# Designing an antibody Fv against ribosomal protein L7AE

The target was L7AE from Eubacteriales, a protein of the large ribosomal subunit. Its site was a mostly helical surface with adjoining loops, bearing a mix of basic, aromatic and small polar side chains.

Target sequence: MTASSKMLSYLGFARKSGNLMRGYNTCLSLVEGGKVRLLIVAEDGAEGTKKRFRQKCAVSGTAFRIYGNSDELSRMTGGGGTVYAVTDENFANVIIREIDRTGSEGEMCNDEKGI

Starting Fv: VH: EVQLVESGGGLVQPGGSLRLSCAASGFTFRDFIMNWVRQAPGKGLEWVGEIMSKEILGTTHYAESVKGRFTISRDDSKNSLYLQMNSLKTEDTAVYYCARDSWNYLGYTEEDYKMFPWGQGTTVTVSS VL: DIVMTQTPLSLSVTPGQPASISCKSSQSLLYYDDKTDLNWVLQKPGQSPQRLIYEASNRASGVPDRFSGSGSGTDFTLKISRVEAEDVGVYYCMQTYIRRTFGQGTKLEIK

This is the structural model for those sequences.
Amino acid sequence: MTASSKMLSYLGFARKSGNLMRGYNTCLSLVEGGKVRLLIVAEDGAEGTKKRFRQKCAVSGTAFRIYGNSDELSRMTGGGGTVYAVTDENFANVIIREIDRTGSEGEMCNDEKGI
Amino acid sequence: EVQLVESGGGLVQPGGSLRLSCAASGFTFRDFIMNWVRQAPGKGLEWVGEIMSKEILGTTHYAESVKGRFTISRDDSKNSLYLQMNSLKTEDTAVYYCARDSWNYLGYTEEDYKMFPWGQGTTVTVSS
Amino acid sequence: DIVMTQTPLSLSVTPGQPASISCKSSQSLLYYDDKTDLNWVLQKPGQSPQRLIYEASNRASGVPDRFSGSGSGTDFTLKISRVEAEDVGVYYCMQTYIRRTFGQGTKLEIK
Repeated sequence: MTASSKMLSYLGFARKSGNLMRGYNTCLSLVEGGKVRLLIVAEDGAEGTKKRFRQKCAVSGTAFRIYGNSDELSRMTGGGGTVYAVTDENFANVIIREIDRTGSEGEMCNDEKGI
Repeated sequence: EVQLVESGGGLVQPGGSLRLSCAASGFTFRDFIMNWVRQAPGKGLEWVGEIMSKEILGTTHYAESVKGRFTISRDDSKNSLYLQMNSLKTEDTAVYYCARDSWNYLGYTEEDYKMFPWGQGTTVTVSS
Repeated sequence: DIVMTQTPLSLSVTPGQPASISCKSSQSLLYYDDKTDLNWVLQKPGQSPQRLIYEASNRASGVPDRFSGSGSGTDFTLKISRVEAEDVGVYYCMQTYIRRTFGQGTKLEIK
């Protein structure tokens, strides 16, 4: 599935401003620490990864989405991987709105209405 | 043709406040990320902070050295960027520059605008 | 924060001779499509900073072709093939990968 160009642009800006973290262990630590406003797992991520982060986000009240493919996401974020954490509420809100506008299937842990 | 003009610098005592302005012209100001950078006398350049375009909700970010004391704002109707400086310290003495950064989205990111151009600077002196 | 380290911090060059300035980042500045978020800025005496190089190797408009940038990842170099008197100033590398960070600066002098 191809992520929207608008969502990818927001992800790039989040990265450039230091509001995006990537990678399984980093994102897991941040979710457990309550630092994450939106957790994204790529659609081609491992099912175990999706399951674990869905559960961790549910416990922590963190917004959770399965969206995009890892190739597209890594191009915009500057690194490989399937797990991304948006730590800024404003970026998280616009990204969630864009994901949900395109009809993406998402597992919502504690869905926050957008701005 | 693109111009950035800083103003509002001056002499202020430690603990005081000062507000700097940056007047922009020659480009669509509301579409761009804007930065403040400072340079203490005889020292190198230090990034102070940024403010995103309104489309990215005007989000701001600051260097640790100024976080909690400085506030960046913008008024797109006046093509103006501001830096409110509170609880000033002698180490805040510097020339302050504004600089244009990446233009905001239309589904895209443009690299050609990063930290270009810079204004001429305005001098802030924090001294007893 | 990404730390940018320049060497040397000072450079004295006879006119017409080459000069080379190194910049190292504490983490990779490589970005999508092999683009690199590394820039070079020159501050001439009494002037505000001006852009020389963007994306590691692209000369900004109006910059003479004696200036060239190279490198990717963490190691970058600015070269001036033949230094002229007008090249005097302080050269900074600046990363734009996450927020902005400058190197310490390299002061270029003639003699």

All structures, and all verdicts on whether a mutation helped, hurt or made no difference, came from computation rather than experiment. Binder residues are marked VH or VL, and numbering runs sequentially along each chain. Each mutant was built from and compared with the incumbent, the best design up to that point.

## 1. VL Asp33Tyr and VL Tyr97Glu

With VL Asp33Tyr and VL Tyr97Glu, predicted affinity stayed about level. The pair removed an acid from CDR-L1 and added one to CDR-L3. Neither the starting Fv nor the mutant could be placed reliably on the target, so there were no contacts to interpret. The starting Fv remained the incumbent.

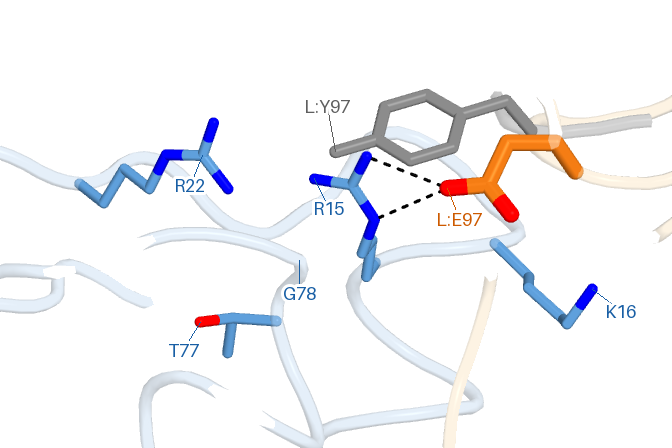
VL Tyr97Glu, with the old side chain in gray, the new one in orange, and target Arg15, Lys16, Arg22, Thr77 and Gly78 in blue. Here and below, any dashes link polar atoms that lie close in one sampled model; the text follows the consensus of the predictions, so the two can differ.

## 2. VH Met52Tyr and VH Gly107Leu

In the mutant carrying VH Met52Tyr and VH Gly107Leu, modelled binding was greatly enhanced. A defined pose emerged, in which VH Tyr52 of CDR-H2 lay against target Phe13, Ser17 and Phe91 and hydrogen-bonded to the Phe13 backbone. Tyrosine plausibly suited this patch by offering both a ring for the phenylalanines and a polar hydroxyl. VH Leu107 of CDR-H3 made no consistent contact, although its contribution was not tested separately. Both mutations were carried forward.

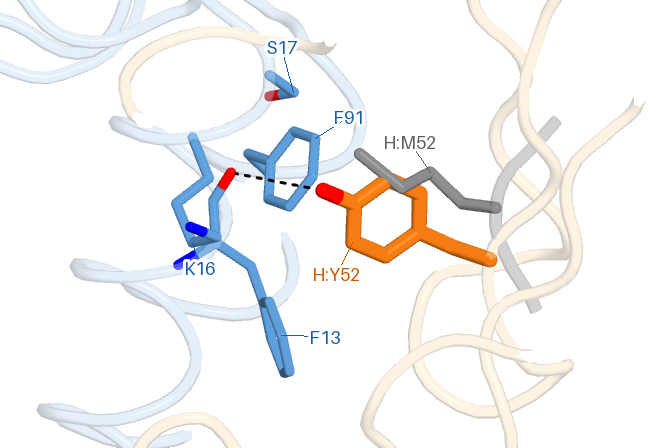
VH Met52Tyr beside target Phe13, Lys16, Ser17 and Phe91.

## 3. VH Asp101Glu and VH Leu106Glu

The computed effect of VH Asp101Glu and VH Leu106Glu on affinity was detrimental. Within CDR-H3, neither acid at VH 101 held a contact. VH Leu106 had rested on target Ser5 and Met76, whereas glutamate only grazed Ser5 and Ser9, and VH Tyr105 lost touch with target Gly12. A charged group was probably a poor substitute for leucine next to a methionine. The incumbent stood.

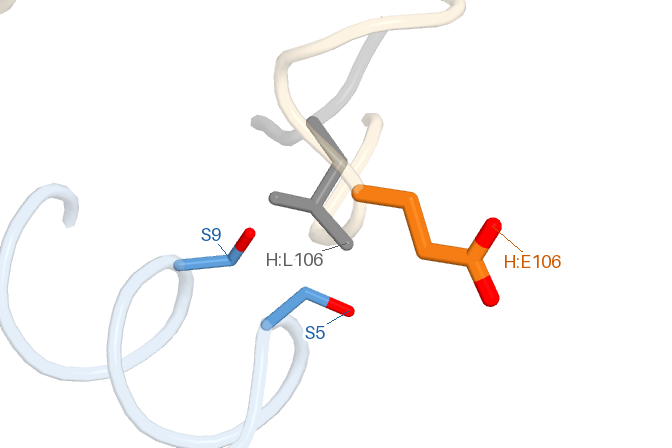
VH Leu106Glu near target Ser5 and Ser9, with the old binder overlaid on the new pose.

## 4. VH Tyr105Met and VL Asp37Lys

With VH Tyr105Met and VL Asp37Lys, engagement with the target was predicted to fade sharply. No reliable pose remained. VH Tyr105 of CDR-H3 had contacted target Gly12, Phe13, Lys16 and Met76 and hydrogen-bonded to Ser9 and Arg15. VL Asp37 of CDR-L1 had formed salt bridges with target Arg15 and Lys16. Lysine would be expected to repel that basic pair, but either mutation could have contributed. Neither was kept.

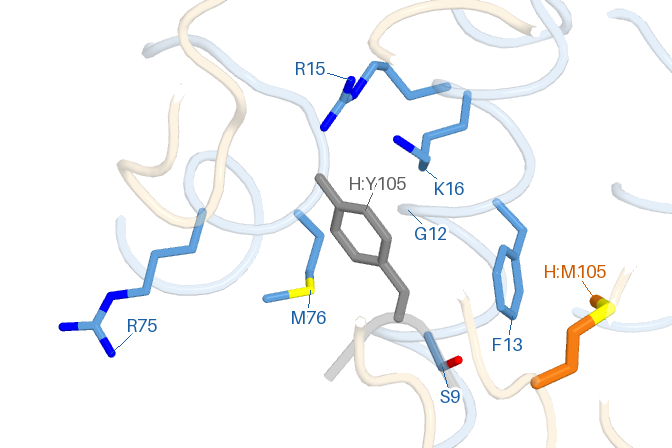
VH Tyr105Met overlaid on the earlier pose, among target residues including Gly12, Phe13, Arg15, Lys16 and Met76.

## 5. VH Tyr52Met and VH Tyr105Gly

Compared with the incumbent, VH Tyr52Met with VH Tyr105Gly was predicted to reduce affinity. Both tyrosines' hydrogen bonds and close packing disappeared: the methionine merely brushed target Ser17 and Phe91, and the glycine target Ser9. VH Lys114 also came near the like charge of target Lys16. A pose survived without VH Tyr105, which suggested that the VL charge reversal had mattered in mutant 4. The incumbent was retained.

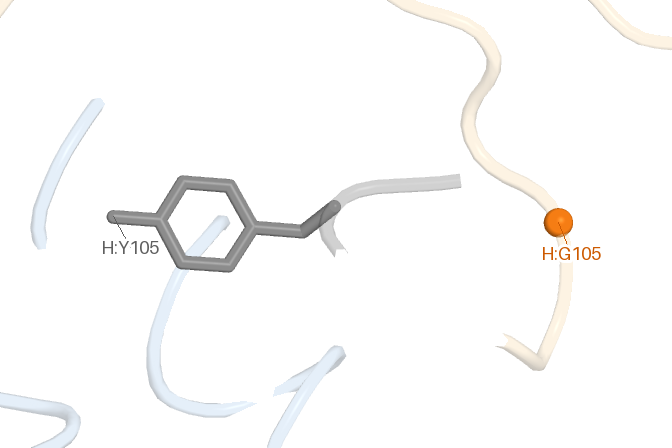
VH Tyr105Gly, with the old binder overlaid on the new pose and no target residue near enough to draw.

## 6. VH Ser102Ala and VL Tyr97Glu

With VH Ser102Ala and VL Tyr97Glu, predicted affinity went down. Either residue at VH 102 only skimmed target Phe13. VL Tyr97 had leaned on target Arg15, bonded to it through the binder backbone, and hydrogen-bonded to Arg22. Glutamate instead formed salt bridges with target Arg15 and Lys16. Despite some new packing elsewhere, VH Glu55 and VH Thr59 lost their hydrogen bonds to target Tyr10 and Asn90, respectively. Added charge pairing apparently could not repay these losses, and the mutant was dropped.

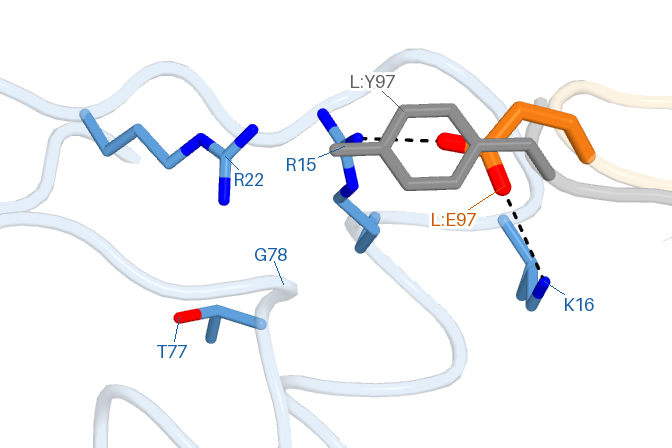
VL Tyr97Glu with target Arg15, Lys16, Arg22, Thr77 and Gly78.

## 7. VH Tyr52Glu, VH Ile56Thr and VH Tyr105Gly

In the mutant combining VH Tyr52Glu, VH Ile56Thr and VH Tyr105Gly, modelled binding was greatly diminished. The Fv could no longer be positioned with confidence. VH Ile56 of CDR-H2 had covered target Tyr10, Phe13 and Phe91, and both replaced tyrosines had also touched Phe13. Since mutant 5 kept a pose with the same glycine, polar side chains facing this aromatic patch were a likely additional liability. The incumbent was unchanged.

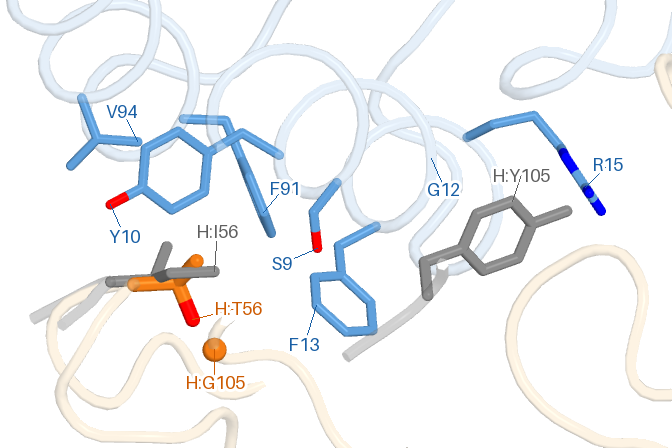
VH Tyr105Gly and VH Ile56Thr overlaid on the earlier pose, with target residues including Ser9, Tyr10, Phe13 and Phe91.

## 8. VL Asp37Tyr and VL Arg99Ser

The expected effect of VL Asp37Tyr and VL Arg99Ser on affinity was strongly detrimental. No dependable pose was found. A neutral tyrosine could not reproduce the salt bridges to target Arg15 and Lys16. VL Arg99 of CDR-L3 had sat against target Ser17 and hydrogen-bonded to the backbones of Lys16 and Ser17. The two losses could not be separated, and both mutations were discarded.

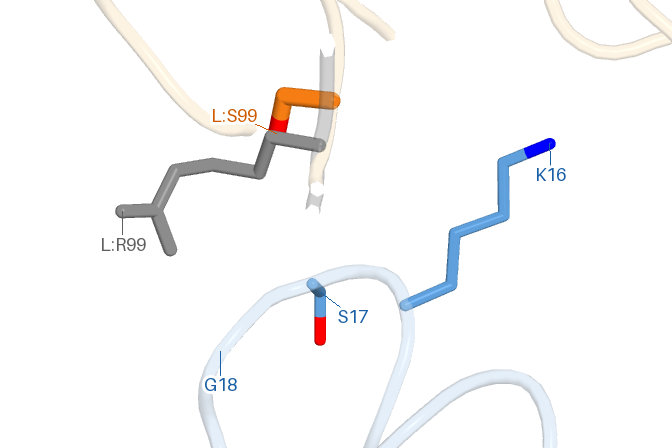
VL Arg99Ser beside target Lys16, Ser17 and Gly18.

## 9. VH Asn104Ala and VL Tyr32Asp

With VH Asn104Ala and VL Tyr32Asp, engagement was predicted to intensify markedly. VH 104 made only glancing contact before and after, but its CDR-H3 neighbours changed roles. VH Leu107 gained packing and a backbone hydrogen bond with target Ser9, while VH Tyr105 withdrew from target Gly12, Phe13 and Lys16. VH Ile56 also reached target Asn90.

In CDR-L1, VL Asp32 lay against target Arg75 as the tyrosine had, adding a complementary charge though no salt bridge. Loop rearrangement, electrostatics or both may have been responsible. This mutant became the incumbent.

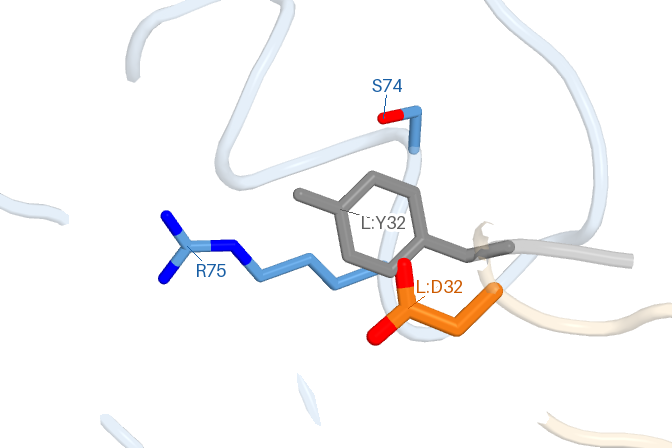
VL Tyr32Asp next to target Ser74 and Arg75.

## 10. VH Leu106His, VH Tyr108Trp and VL Tyr97Trp

Relative to the new incumbent, VH Leu106His, VH Tyr108Trp and VL Tyr97Trp were together predicted to reduce affinity greatly. At VH 106, packing against target Ser5 gave way to faint contacts. VH Trp108 touched target Ser5, Leu8 and Met76 but lacked the tyrosine's hydrogen bond to Arg15. VL Trp97 held on to target Arg15 but lost the bond to the Thr77 backbone. Larger rings seemed not to compensate for the missing hydroxyls. None of the three was kept.

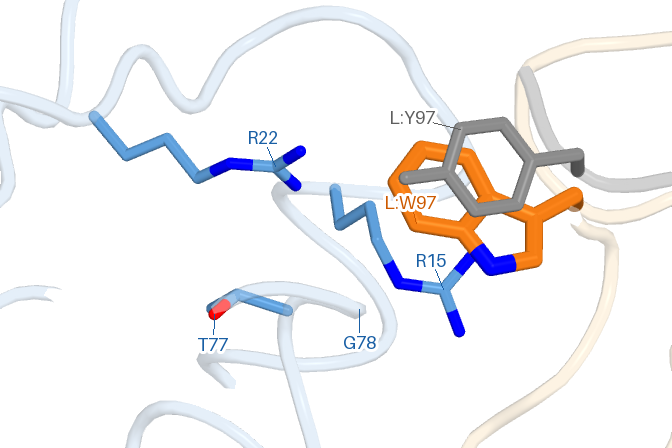
VL Tyr97Trp with target Arg15, Arg22, Thr77 and Gly78.

## 11. VH Ala104Asn and VH Leu107Gly

With the reversions VH Ala104Asn and VH Leu107Gly, computed affinity fell steeply. VH 104 still scarcely reached target Phe13. In the incumbent, VH Leu107 had spanned target Ser9, Gly12, Phe13 and Lys16, whereas glycine made no lasting contact. VH Leu106 also left target Ser5, and VH Tyr108 lost its bond to target Arg15. The leucine may have seated the loop on the helix, although its effect was not isolated. The incumbent stood.

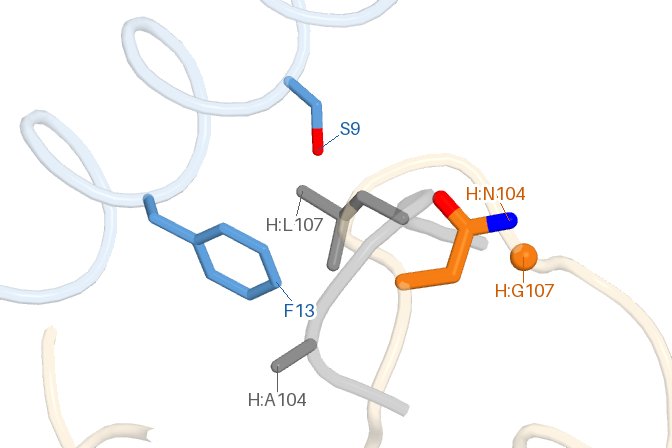
VH Leu107Gly and VH Ala104Asn near target Ser9 and Phe13, with the old binder overlaid on the new pose.

## 12. VH Thr59Val and VL Asp37Tyr

In the mutant bearing VH Thr59Val and VL Asp37Tyr, predicted binding was severely diminished. The pose again became uncertain. Valine resembles threonine in shape but has no hydroxyl, which threatened the hydrogen bond from CDR-H2 to target Asn90. The acid facing target Arg15 and Lys16 was also gone. Every replacement of VL Asp37 coincided with a lost pose, which implicated it, though it was never mutated alone. The mutant was set aside.

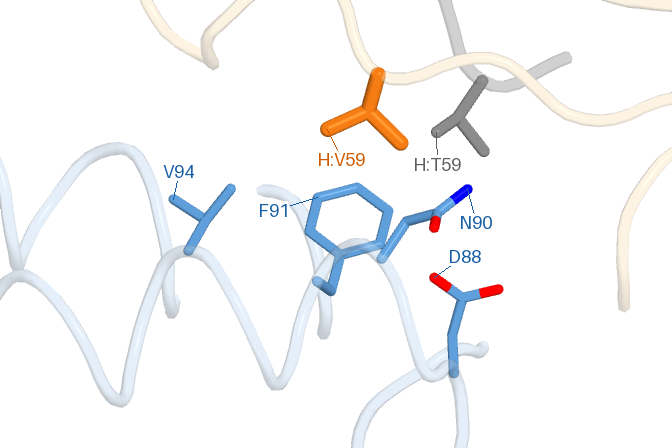
VH Thr59Val with target Asp88, Asn90, Phe91 and Val94.

## 13. VH Gly58Tyr, VH Met115Tyr and VL Thr36Ser

The modelled effect of VH Gly58Tyr, VH Met115Tyr and VL Thr36Ser on affinity was beneficial. These positions, in CDR-H2, CDR-H3 and CDR-L1 respectively, had no persistent target contact before or after, so the contacts did not explain the gain. All three mutations were carried forward.

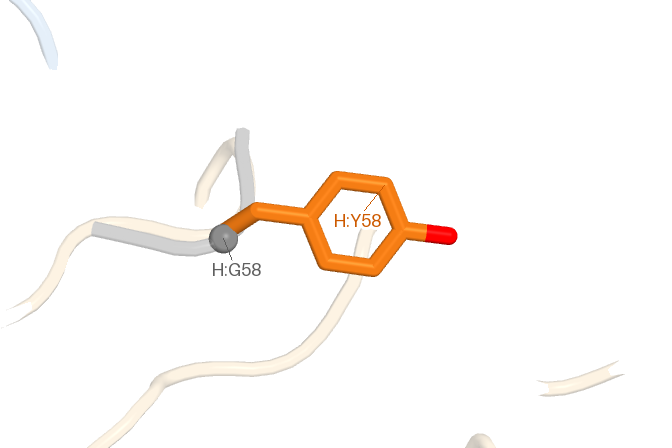
VH Gly58Tyr, with no target residue close enough to show.

## 14. VH Ile56Val and VL Ile98Thr

With VH Ile56Val and VL Ile98Thr, engagement was expected to remain roughly steady. VH Val56 kept the packing against target Tyr10 and Phe91, and added contact and a backbone hydrogen bond with Asn90. In CDR-L3, VL Thr98 bonded to the backbone of target Arg15, which isoleucine had only brushed. However, VH Thr59 lost its bond to target Asn90. Gains and losses may have cancelled, and the incumbent was retained.

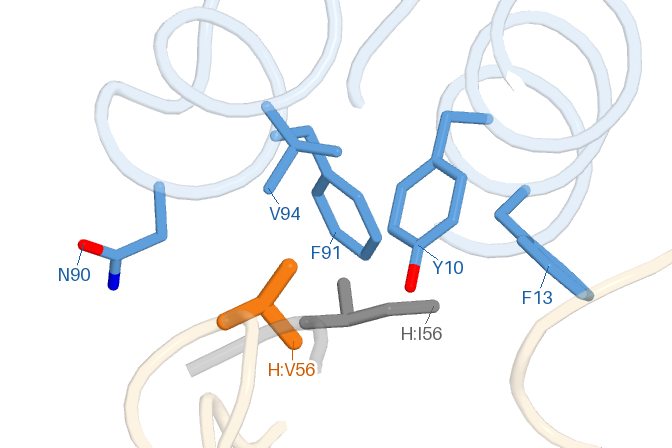
VH Ile56Val among target Tyr10, Phe13, Asn90, Phe91 and Val94.

## What the target wanted from a binder

The best design was mutant 13, predicted to bind far better than the start. It carried Met52Tyr, Gly58Tyr, Asn104Ala, Gly107Leu and Met115Tyr in VH, and Tyr32Asp and Thr36Ser in VL.

Final Fv: VH: EVQLVESGGGLVQPGGSLRLSCAASGFTFRDFIMNWVRQAPGKGLEWVGEIYSKEILYTTHYAESVKGRFTISRDDSKNSLYLQMNSLKTEDTAVYYCARDSWAYLLYTEEDYKYFPWGQGTTVTVSS VL: DIVMTQTPLSLSVTPGQPASISCKSSQSLLYDDDKSDLNWVLQKPGQSPQRLIYEASNRASGVPDRFSGSGSGTDFTLKISRVEAEDVGVYYCMQTYIRRTFGQGTKLEIK

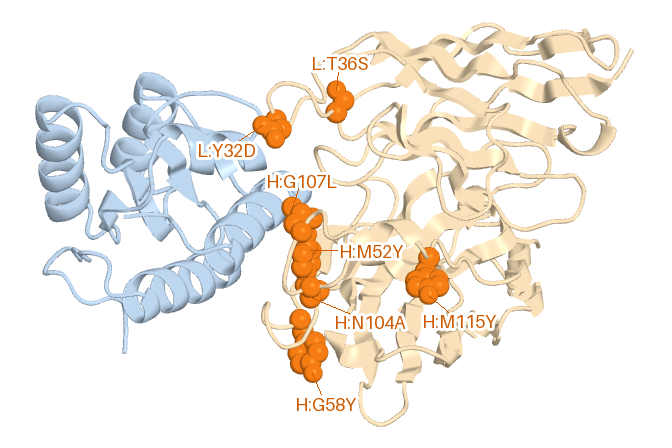
The final complex, with the target in pale blue, the binder in pale orange, and side chains that differ from the start as orange spheres.

The predictions favored nonpolar cover for target Tyr10, Phe13 and Phe91, supplied by tyrosine at VH 52 and isoleucine or valine at VH 56. Hydrogen bonds from VH Glu55 and VH Thr59 bordered that patch. Along the target helix from Ser5 to Lys16, the preferred design placed leucines at VH 106 and 107, with a small alanine nearby at VH 104.

Around target Arg15 and Lys16, the predictions favored aspartate at VL 37, supported by hydrogen-bonding tyrosines at VL 97 and VH 108. VL Arg99 held the adjacent target backbone, and VL Asp32 faced target Arg75.

They argued against removing the acid at VL 37, putting glutamate at VH 52, VH 106 or VL 97, reducing CDR-H3 packing residues to glycine, and exchanging the hydrogen-bonding tyrosines for tryptophan. Because every mutant combined mutations, each of these single-position preferences remained an inference.